Designing a minibinder for a tetratricopeptide repeat protein

The surface this binder covers lies on the helices of a tetratricopeptide repeat protein from Enterobacteriaceae. It offers aromatic and aliphatic side chains to pack against, interspersed with polar groups and charges of both signs.

Target sequence: MLLTKLAKKICQSKEYINGISLYKKKEWERALLFFEKSIIKRTKHAESYFKAGICNLKLHRYEAAFKYISKALELEPSHIQWKEQLEQCARHLDKLNNHMVSKSSTEEDLLREKLNTDFNNPKLHDRLAEILHKKGRWWQEVDTLKNAIKLDPSIPERYFKLGTALEKMGRFNEASIYYKKDLNLIKT

Starting minibinder, 93 residues: SYEEQREEFRQIAEAYILKLKYERARLRKSLKKGVKDPALVARVRRLLREIDGAIDGYRRAARHYGNPGIPERVLRERRRLEEALREYERAAG

A model of the two together, with the target as the first chain:
Amino acid sequence: MLLTKLAKKICQSKEYINGISLYKKKEWERALLFFEKSIIKRTKHAESYFKAGICNLKLHRYEAAFKYISKALELEPSHIQWKEQLEQCARHLDKLNNHMVSKSSTEEDLLREKLNTDFNNPKLHDRLAEILHKKGRWWQEVDTLKNAIKLDPSIPERYFKLGTALEKMGRFNEASIYYKKDLNLIKT
Amino acid sequence: SYEEQREEFRQIAEAYILKLKYERARLRKSLKKGVKDPALVARVRRLLREIDGAIDGYRRAARHYGNPGIPERVLRERRRLEEALREYERAAG
Repeated sequence: MLLTKLAKKICQSKEYINGISLYKKKEWERALLFFEKSIIKRTKHAESYFKAGICNLKLHRYEAAFKYISKALELEPSHIQWKEQLEQCARHLDKLNNHMVSKSSTEEDLLREKLNTDFNNPKLHDRLAEILHKKGRWWQEVDTLKNAIKLDPSIPERYFKLGTALEKMGRFNEASIYYKKDLNLIKT
Repeated sequence: SYEEQREEFRQIAEAYILKLKYERARLRKSLKKGVKDPALVARVRRLLREIDGAIDGYRRAARHYGNPGIPERVLRERRRLEEALREYERAAG
């Protein structure tokens, strides 16, 4: 009892606990709502992102699942089970893309595998972002470019490409922020 | 609603003007450091004039919100300018 209460007080929100209860009942849509509320209250709570991702995976919303699990791994990069789930999401997304006939799927797979062991190489992220751009997968391109920028924030072209991808998604205010950054960098 | 449409167009215009300012800076830098081919130099100078015109056009369109004819013409000019920039990049290698 006391250890359980201390764990709740230290780690978990009421929304997360409610989400877990529904998750155990396999009520994915309702659990997702609570995990999203948990994320709003604790924007760095990796477990809430992961569980929201799994709920979306169970609902066959593979792009949303990929987004949430990717954010969870951004917060806890060494989590093996979460990496396995991200790879499962990627395989489902690749299967959907095979119906659209992608010529670059082999190179993407190789880059993603190399990133599992050489994540700190910003050029791998650049190359992956270029492939994602050609496939029109704007959300994944944005995340990939953010990884490259985190590793080396001095390359203006990365901000330009990030702004362009956000613009394709209709996120013009965010695109403007990154275009200002690329403009400031190229002047120096 | 009218106010929402006006604000959305301003956001579109601001983002595109900033994008064009970056392209302008990049092309000016390329003249200074790299492009030697007189034909490519002429294309860069033409692109710089078109970029300045596009920036002015977007500023006027954002200022004169409510003119339904301006957005379509401005979008058509944007597509043309983006294609010309891509063609230059392919030609410049």

The binder lays its first helix across the target's F160, F172, Y179, L183 and I186, with salt bridges to the target's E167 and K180. All structures and effects on binding here are computed predictions, not measurements. Each step makes replacements in the baseline, the best binder so far, and they carry forward only if they improve on it.

Q: Binder L18 rests against target S176, Y179 and K180, and binder E23 against target F160. What follows from L to E at position 18 and E to Q at position 23?

A: Predicted affinity is far lower, and no reliable pose emerges. Burying a charge where leucine sat is a likely cause, though the replacements are not tested separately.

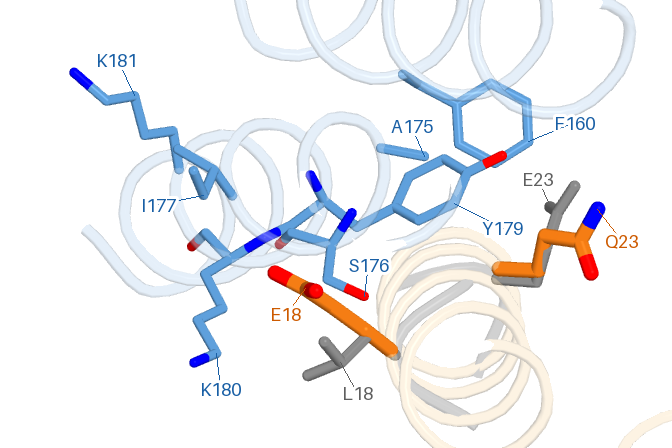
L to E at position 18 and E to Q at position 23 on the earlier pose, with old side chains gray, new ones orange and target residues, including F160, Y179 and K180, blue. These views use one predicted model apiece and draw its polar contacts as dashes; the text follows the consensus of the predictions, so the two can differ.

Q: Binder I12 touches target F172, while binder Y22 touches target F160, D182 and I186. What about I to T at position 12 with Y to L at position 22?

A: Predicted affinity is about the same, so the baseline stays. In a shifted pose, T12 still meets F172, and L22 lies against target F160, Y179, D182 and L183, while binder A15 loses Y179. Repacking may compensate for the smaller side chains.

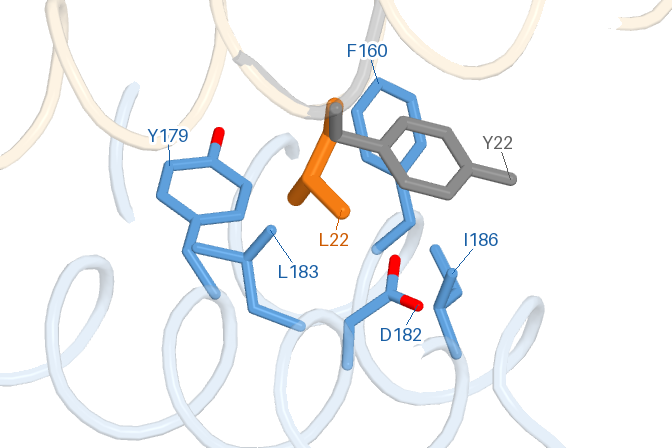
Y to L at position 22, among target F160, Y179, D182, L183 and I186.

Q: Binder R6, early in the first helix, has no lasting target contact. Does R to K at position 6 matter?

A: It is expected to enhance affinity, and K6 joins the baseline. The lysine makes no lasting contact either, so the contacts leave this gain unexplained.

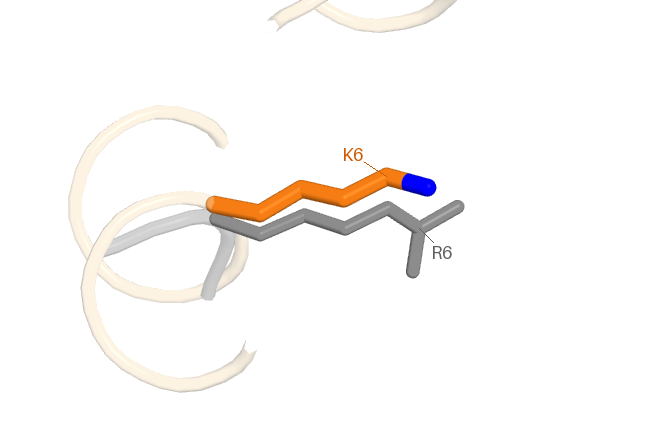
R to K at position 6, with no target residue nearby.

Q: Binder K19 lies against target F160 and Y179 and forms a salt bridge with E167; binder E23 also meets F160. How do K to R at position 19 and E to I at position 23 fare?

A: The modelled interface deteriorates sharply, leaving no dependable pose. Arginine keeps the charge, so its broader tip may fit poorly, or the branched isoleucine may be responsible.

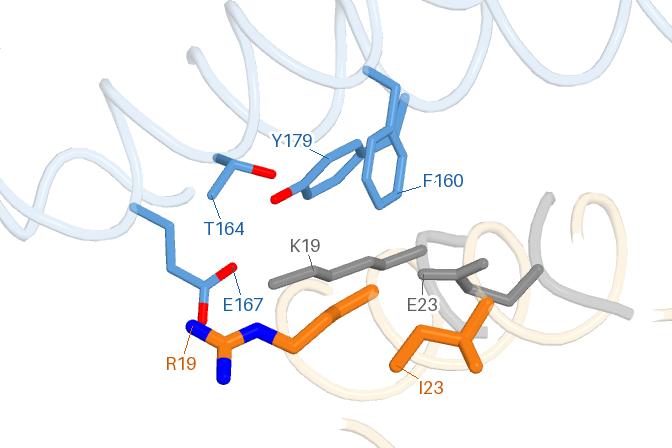
K to R at position 19 and E to I at position 23, on the earlier pose near target F160, E167 and Y179.

Q: Binder E4 and Q5, near the start of the first helix, have no steady partners on the target. What comes of E to K at position 4 and Q to W at position 5?

A: The pair is expected to hurt. The pose moves, but neither new residue engages the target, and the cause is unclear.

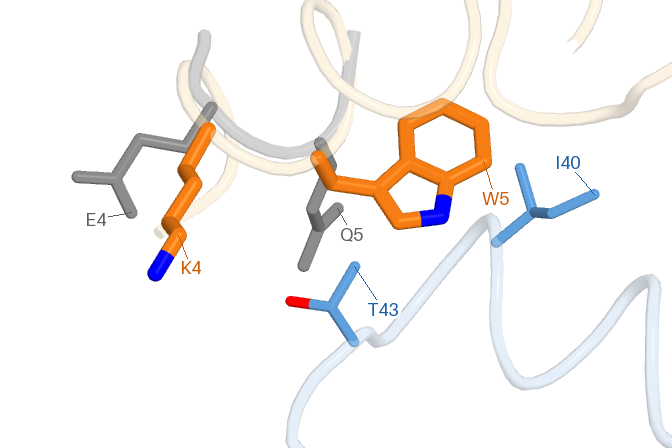
E to K at position 4 and Q to W at position 5, with target I40 and T43.

Q: Binder A15 nestles against target F172 and Y179, with a backbone hydrogen bond to S176. Binder R78, in the third helix, pairs with target E167. What do A to W at position 15 and R to D at position 78 do?

A: They are expected to reduce affinity greatly, and the binder cannot be placed with confidence. Tryptophan probably overfills the alanine's space, and aspartate may repel E167.

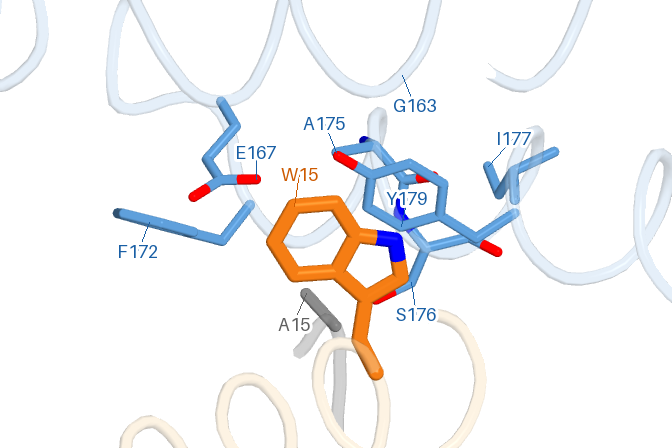
A to W at position 15, on the earlier pose beside target F172, S176 and Y179.

Q: Binder R78 forms that salt bridge, while its helix neighbour E82 holds a like charge near target E167. How about R to E at position 78 with E to K at position 82?

A: Predicted affinity is much lower. Neither new residue holds a target contact, the pose shifts, and binder A15 loses target Y179. Apparently the relocated positive charge cannot stand in for R78.

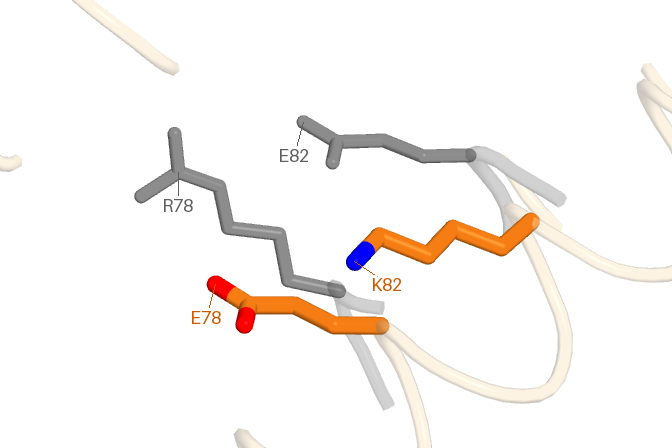
R to E at position 78 and E to K at position 82, with no target residue in range.

Q: Binder L48, in the second helix, makes no sustained target contact. What is the effect of L to I at position 48?

A: Predicted affinity is essentially unchanged, and the baseline keeps leucine. The pose shifts, but I48 stays off the interface, which may explain the tolerance.

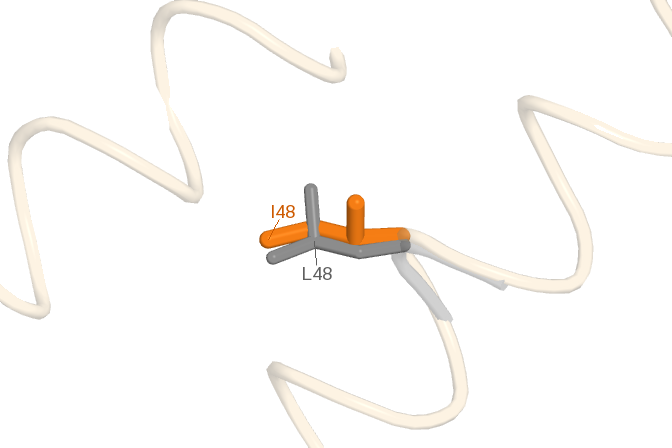
L to I at position 48, with no target residue close by.

Q: Binder Y22 sits against target F160, D182 and I186. What happens when Y to F at position 22 removes its hydroxyl?

A: This is expected to hurt badly, and no trustworthy pose remains. A polar role for the hydroxyl is conceivable, yet leucine also lacks one and is tolerated alongside T12. The contacts do not resolve that difference.

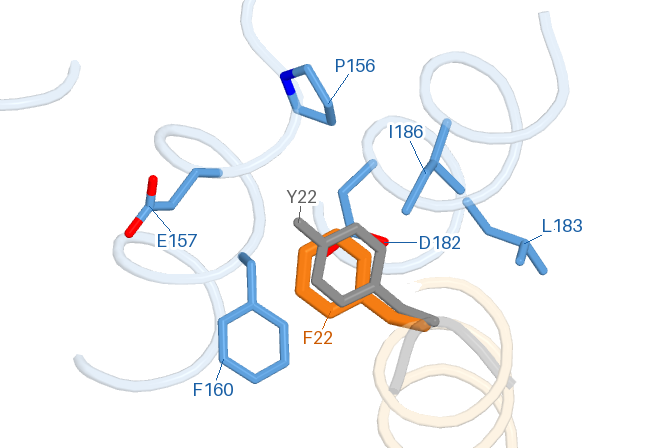
Y to F at position 22, on the earlier pose among target E157, F160, D182 and I186.

Q: Binder Y22 has those same partners, and binder Y65, in a loop, has no steady ones. Where do Y to K at position 22 and Y to M at position 65 lead?

A: The modelled interface deteriorates greatly. The binder takes a different pose, with K22 against target T188. A charged lysine probably suits the largely nonpolar site poorly, although the loop replacement may contribute.

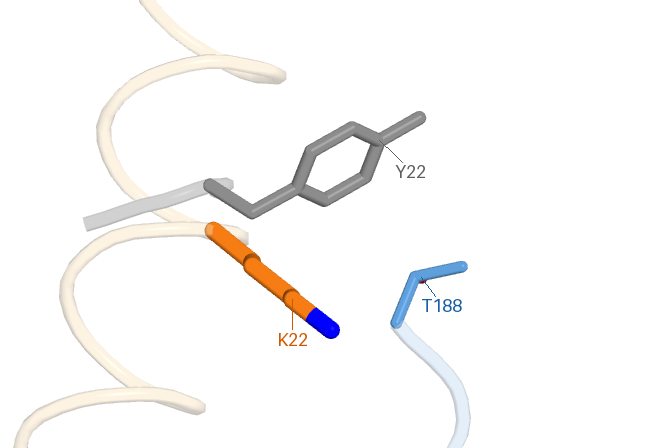
Y to K at position 22, beside target T188.

Q: Late in the first helix, binder R26 leans on target I186, which binder K29 only grazes. What results from R to K at position 26 and K to L at position 29?

A: Predicted affinity is higher, and both enter the baseline. K26 keeps I186 and adds a salt bridge to target E157, which also gains a hydrogen bond from binder Y22. L29 has no lasting contact. The new polar links plausibly explain the gain, though neither replacement is tested alone.

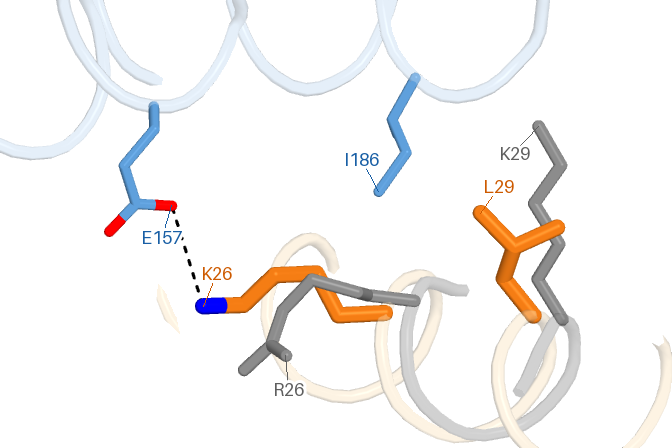
R to K at position 26 and K to L at position 29, with target E157 and I186.

Q: Binder E14 forms a salt bridge with target K180, and binder K21 lies along target L183. What about E to W at position 14 with K to F at position 21?

A: Predicted affinity is far lower, with no convincing pose. Losing the charge pair, accommodating bulky rings, or both could be responsible.

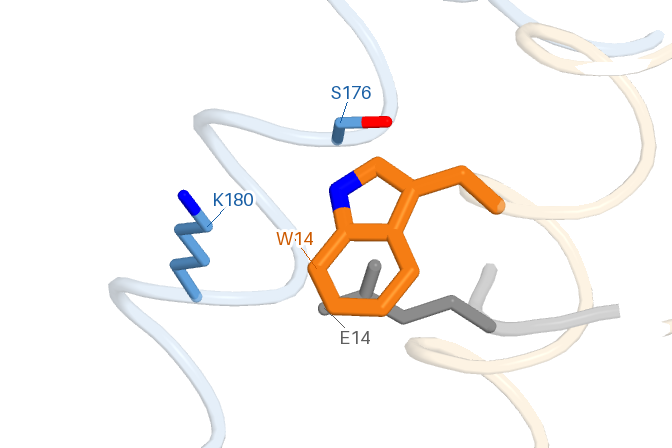
E to W at position 14, near target S176 and K180.

Q: With binder E14 paired to target K180 and binder E23 against target F160, how do E to T at position 14 and E to D at position 23 fare?

A: They are expected to reduce affinity substantially. T14 merely brushes target S176, and D23 scarcely reaches F160. Binder A15 regains a backbone hydrogen bond to S176, but binder Y22 and K26 lose their polar links to target E157. The shorter side chains seem to lack the necessary reach.

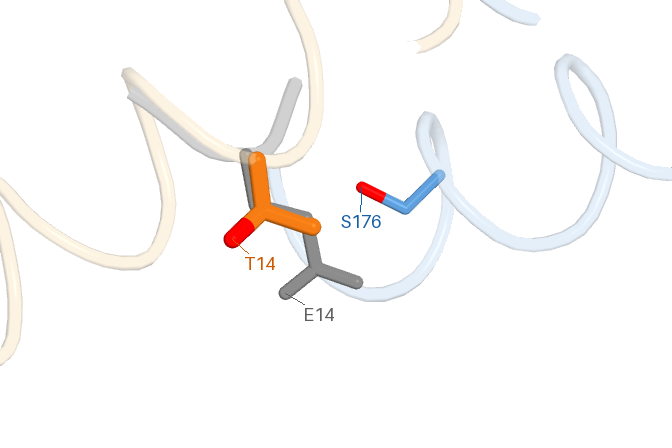
E to T at position 14, beside target S176.

Q: Neither binder E4 nor E72, in its third helix, steadily touches the target. What follows from E to Q at position 4 and E to V at position 72?

A: Predicted affinity holds roughly level, and neither is kept. The pose shifts while both residues remain unengaged, suggesting that these charges matter little in this baseline.

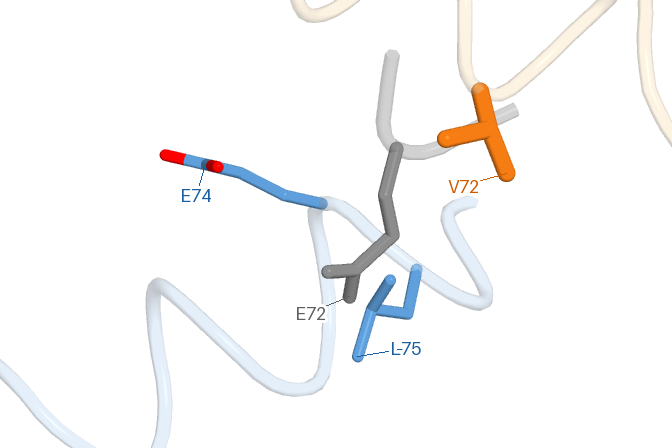
E to V at position 72, with target E74 and L75.

Q: Binder E8, in the first helix, has no regular target partner, while binder L18 meets target S176, Y179 and K180. What do E to D at position 8 and L to E at position 18 bring?

A: The modelled interface deteriorates severely, with no reliable placement. Both steps containing E18 end this way, strengthening the inference that this site needs a nonpolar side chain.

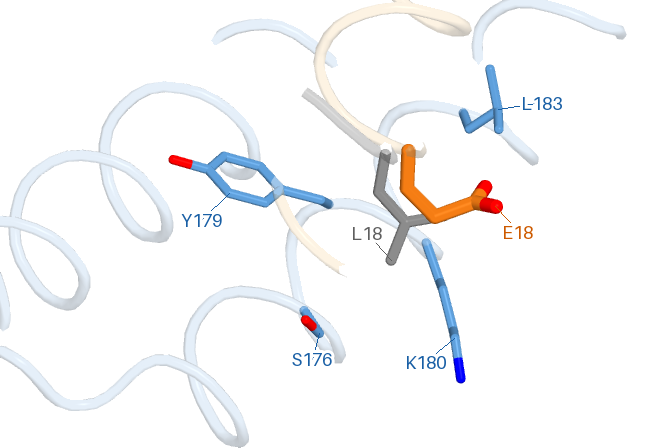
L to E at position 18, on the earlier pose by target S176, Y179, K180 and L183.

Q: Binder E8 and the loop residue Y65 both lack steady target contacts. What comes of E to H at position 8 and Y to N at position 65?

A: The modelled interface improves, and both carry forward. H8 hydrogen bonds to target E29 and rests on L33, while N65 stays unengaged. Binder E4 now forms a salt bridge with target K37, and binder Q5 hydrogen bonds to target R30 and touches F34. Histidine probably approaches E29 more easily than an acid can, though a contribution from N65 cannot be excluded.

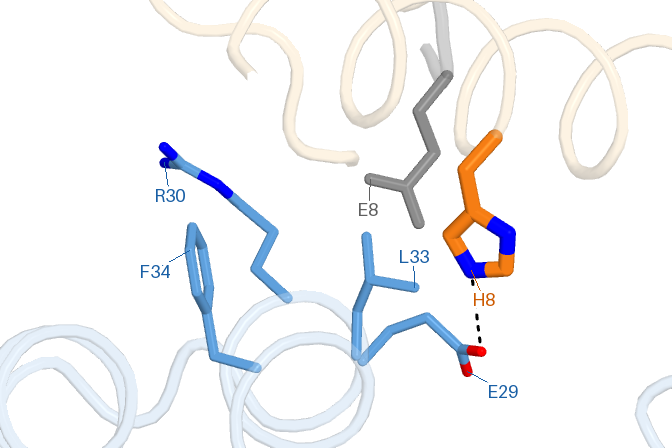
E to H at position 8, among target E29, R30, L33 and F34.

Q: Binder E23 touches target F160, and binder S30, farther along the helix, has no lasting contact. How about E to R at position 23 with S to A at position 30?

A: Predicted affinity is lower. R23 still meets F160, but binder Q5 loses target F34, and target E29 loses its hydrogen bond with binder H8 and its packing with binder F9. The cost seems to fall at the helix's other end.

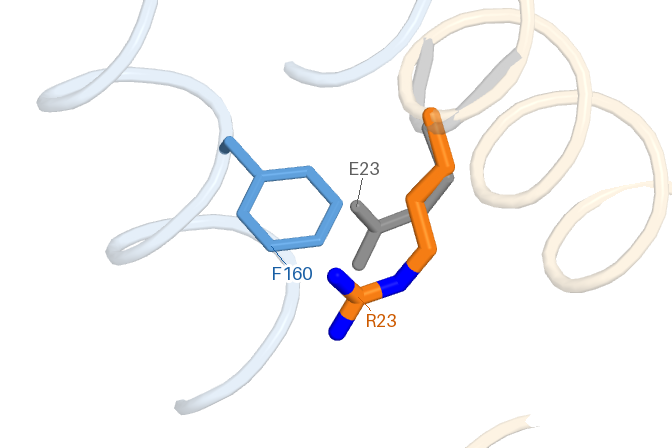
E to R at position 23, beside target F160.

Q: Binder I12 now contacts target E29 and F172, and binder L18 contacts target S176, Y179, K180 and L183. What happens with I to S at position 12 and L to V at position 18?

A: The pair is expected to hurt greatly, and no dependable pose is found. Both smaller residues probably give up nonpolar packing, and valine also favors a helix less than leucine does.

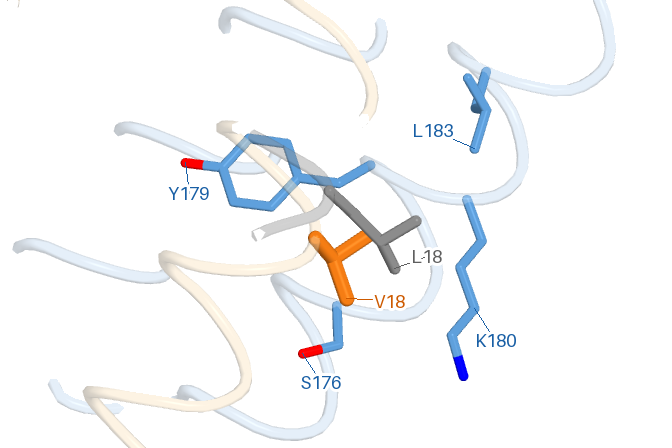
L to V at position 18, near target S176, Y179, K180 and L183.

The best design overall carries K6, H8, K26, L29 and N65. Its predicted affinity is far higher than the starting design's, and its interface is modelled with confidence.

Final sequence: SYEEQKEHFRQIAEAYILKLKYERAKLRLSLKKGVKDPALVARVRRLLREIDGAIDGYRRAARHNGNPGIPERVLRERRRLEEALREYERAAG

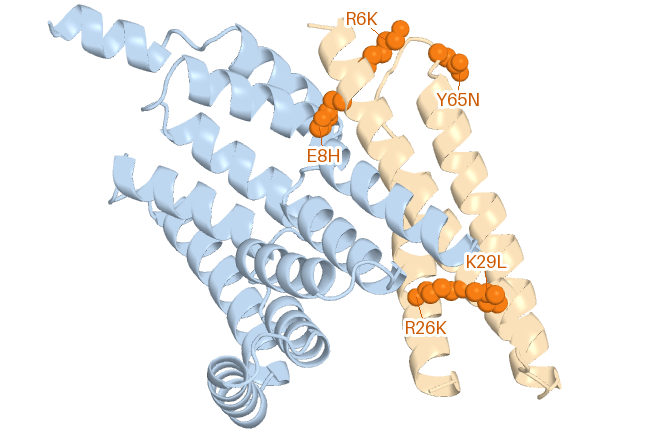
The final complex, with the target pale blue, the binder pale orange and side chains that differ from the start as orange spheres.

The predictions favor a binder whose first helix carries most of the interface. At its center they favor sizeable nonpolar side chains at positions 12 and 18 and a small one at 15, covering target F172, Y179 and L183. Tyrosine suits position 22, beside target F160 and I186, with leucine a possible alternative.

Around that center they favor complementary charges: binder E14 for target K180, binder K19 and R78 for target E167, and binder K26 for target E157. Binder E23 is best retained against F160, while binder E4, Q5 and H8 extend the interface onto the target helix running from E29 to K37.

They disfavor charge at positions 18 and 22, phenylalanine at 22, bulk at 15, shrinking 12 and 18 together, and giving up the salt bridges at 14 and 78. Most of these lessons come from paired replacements, so the share belonging to each position remains an inference.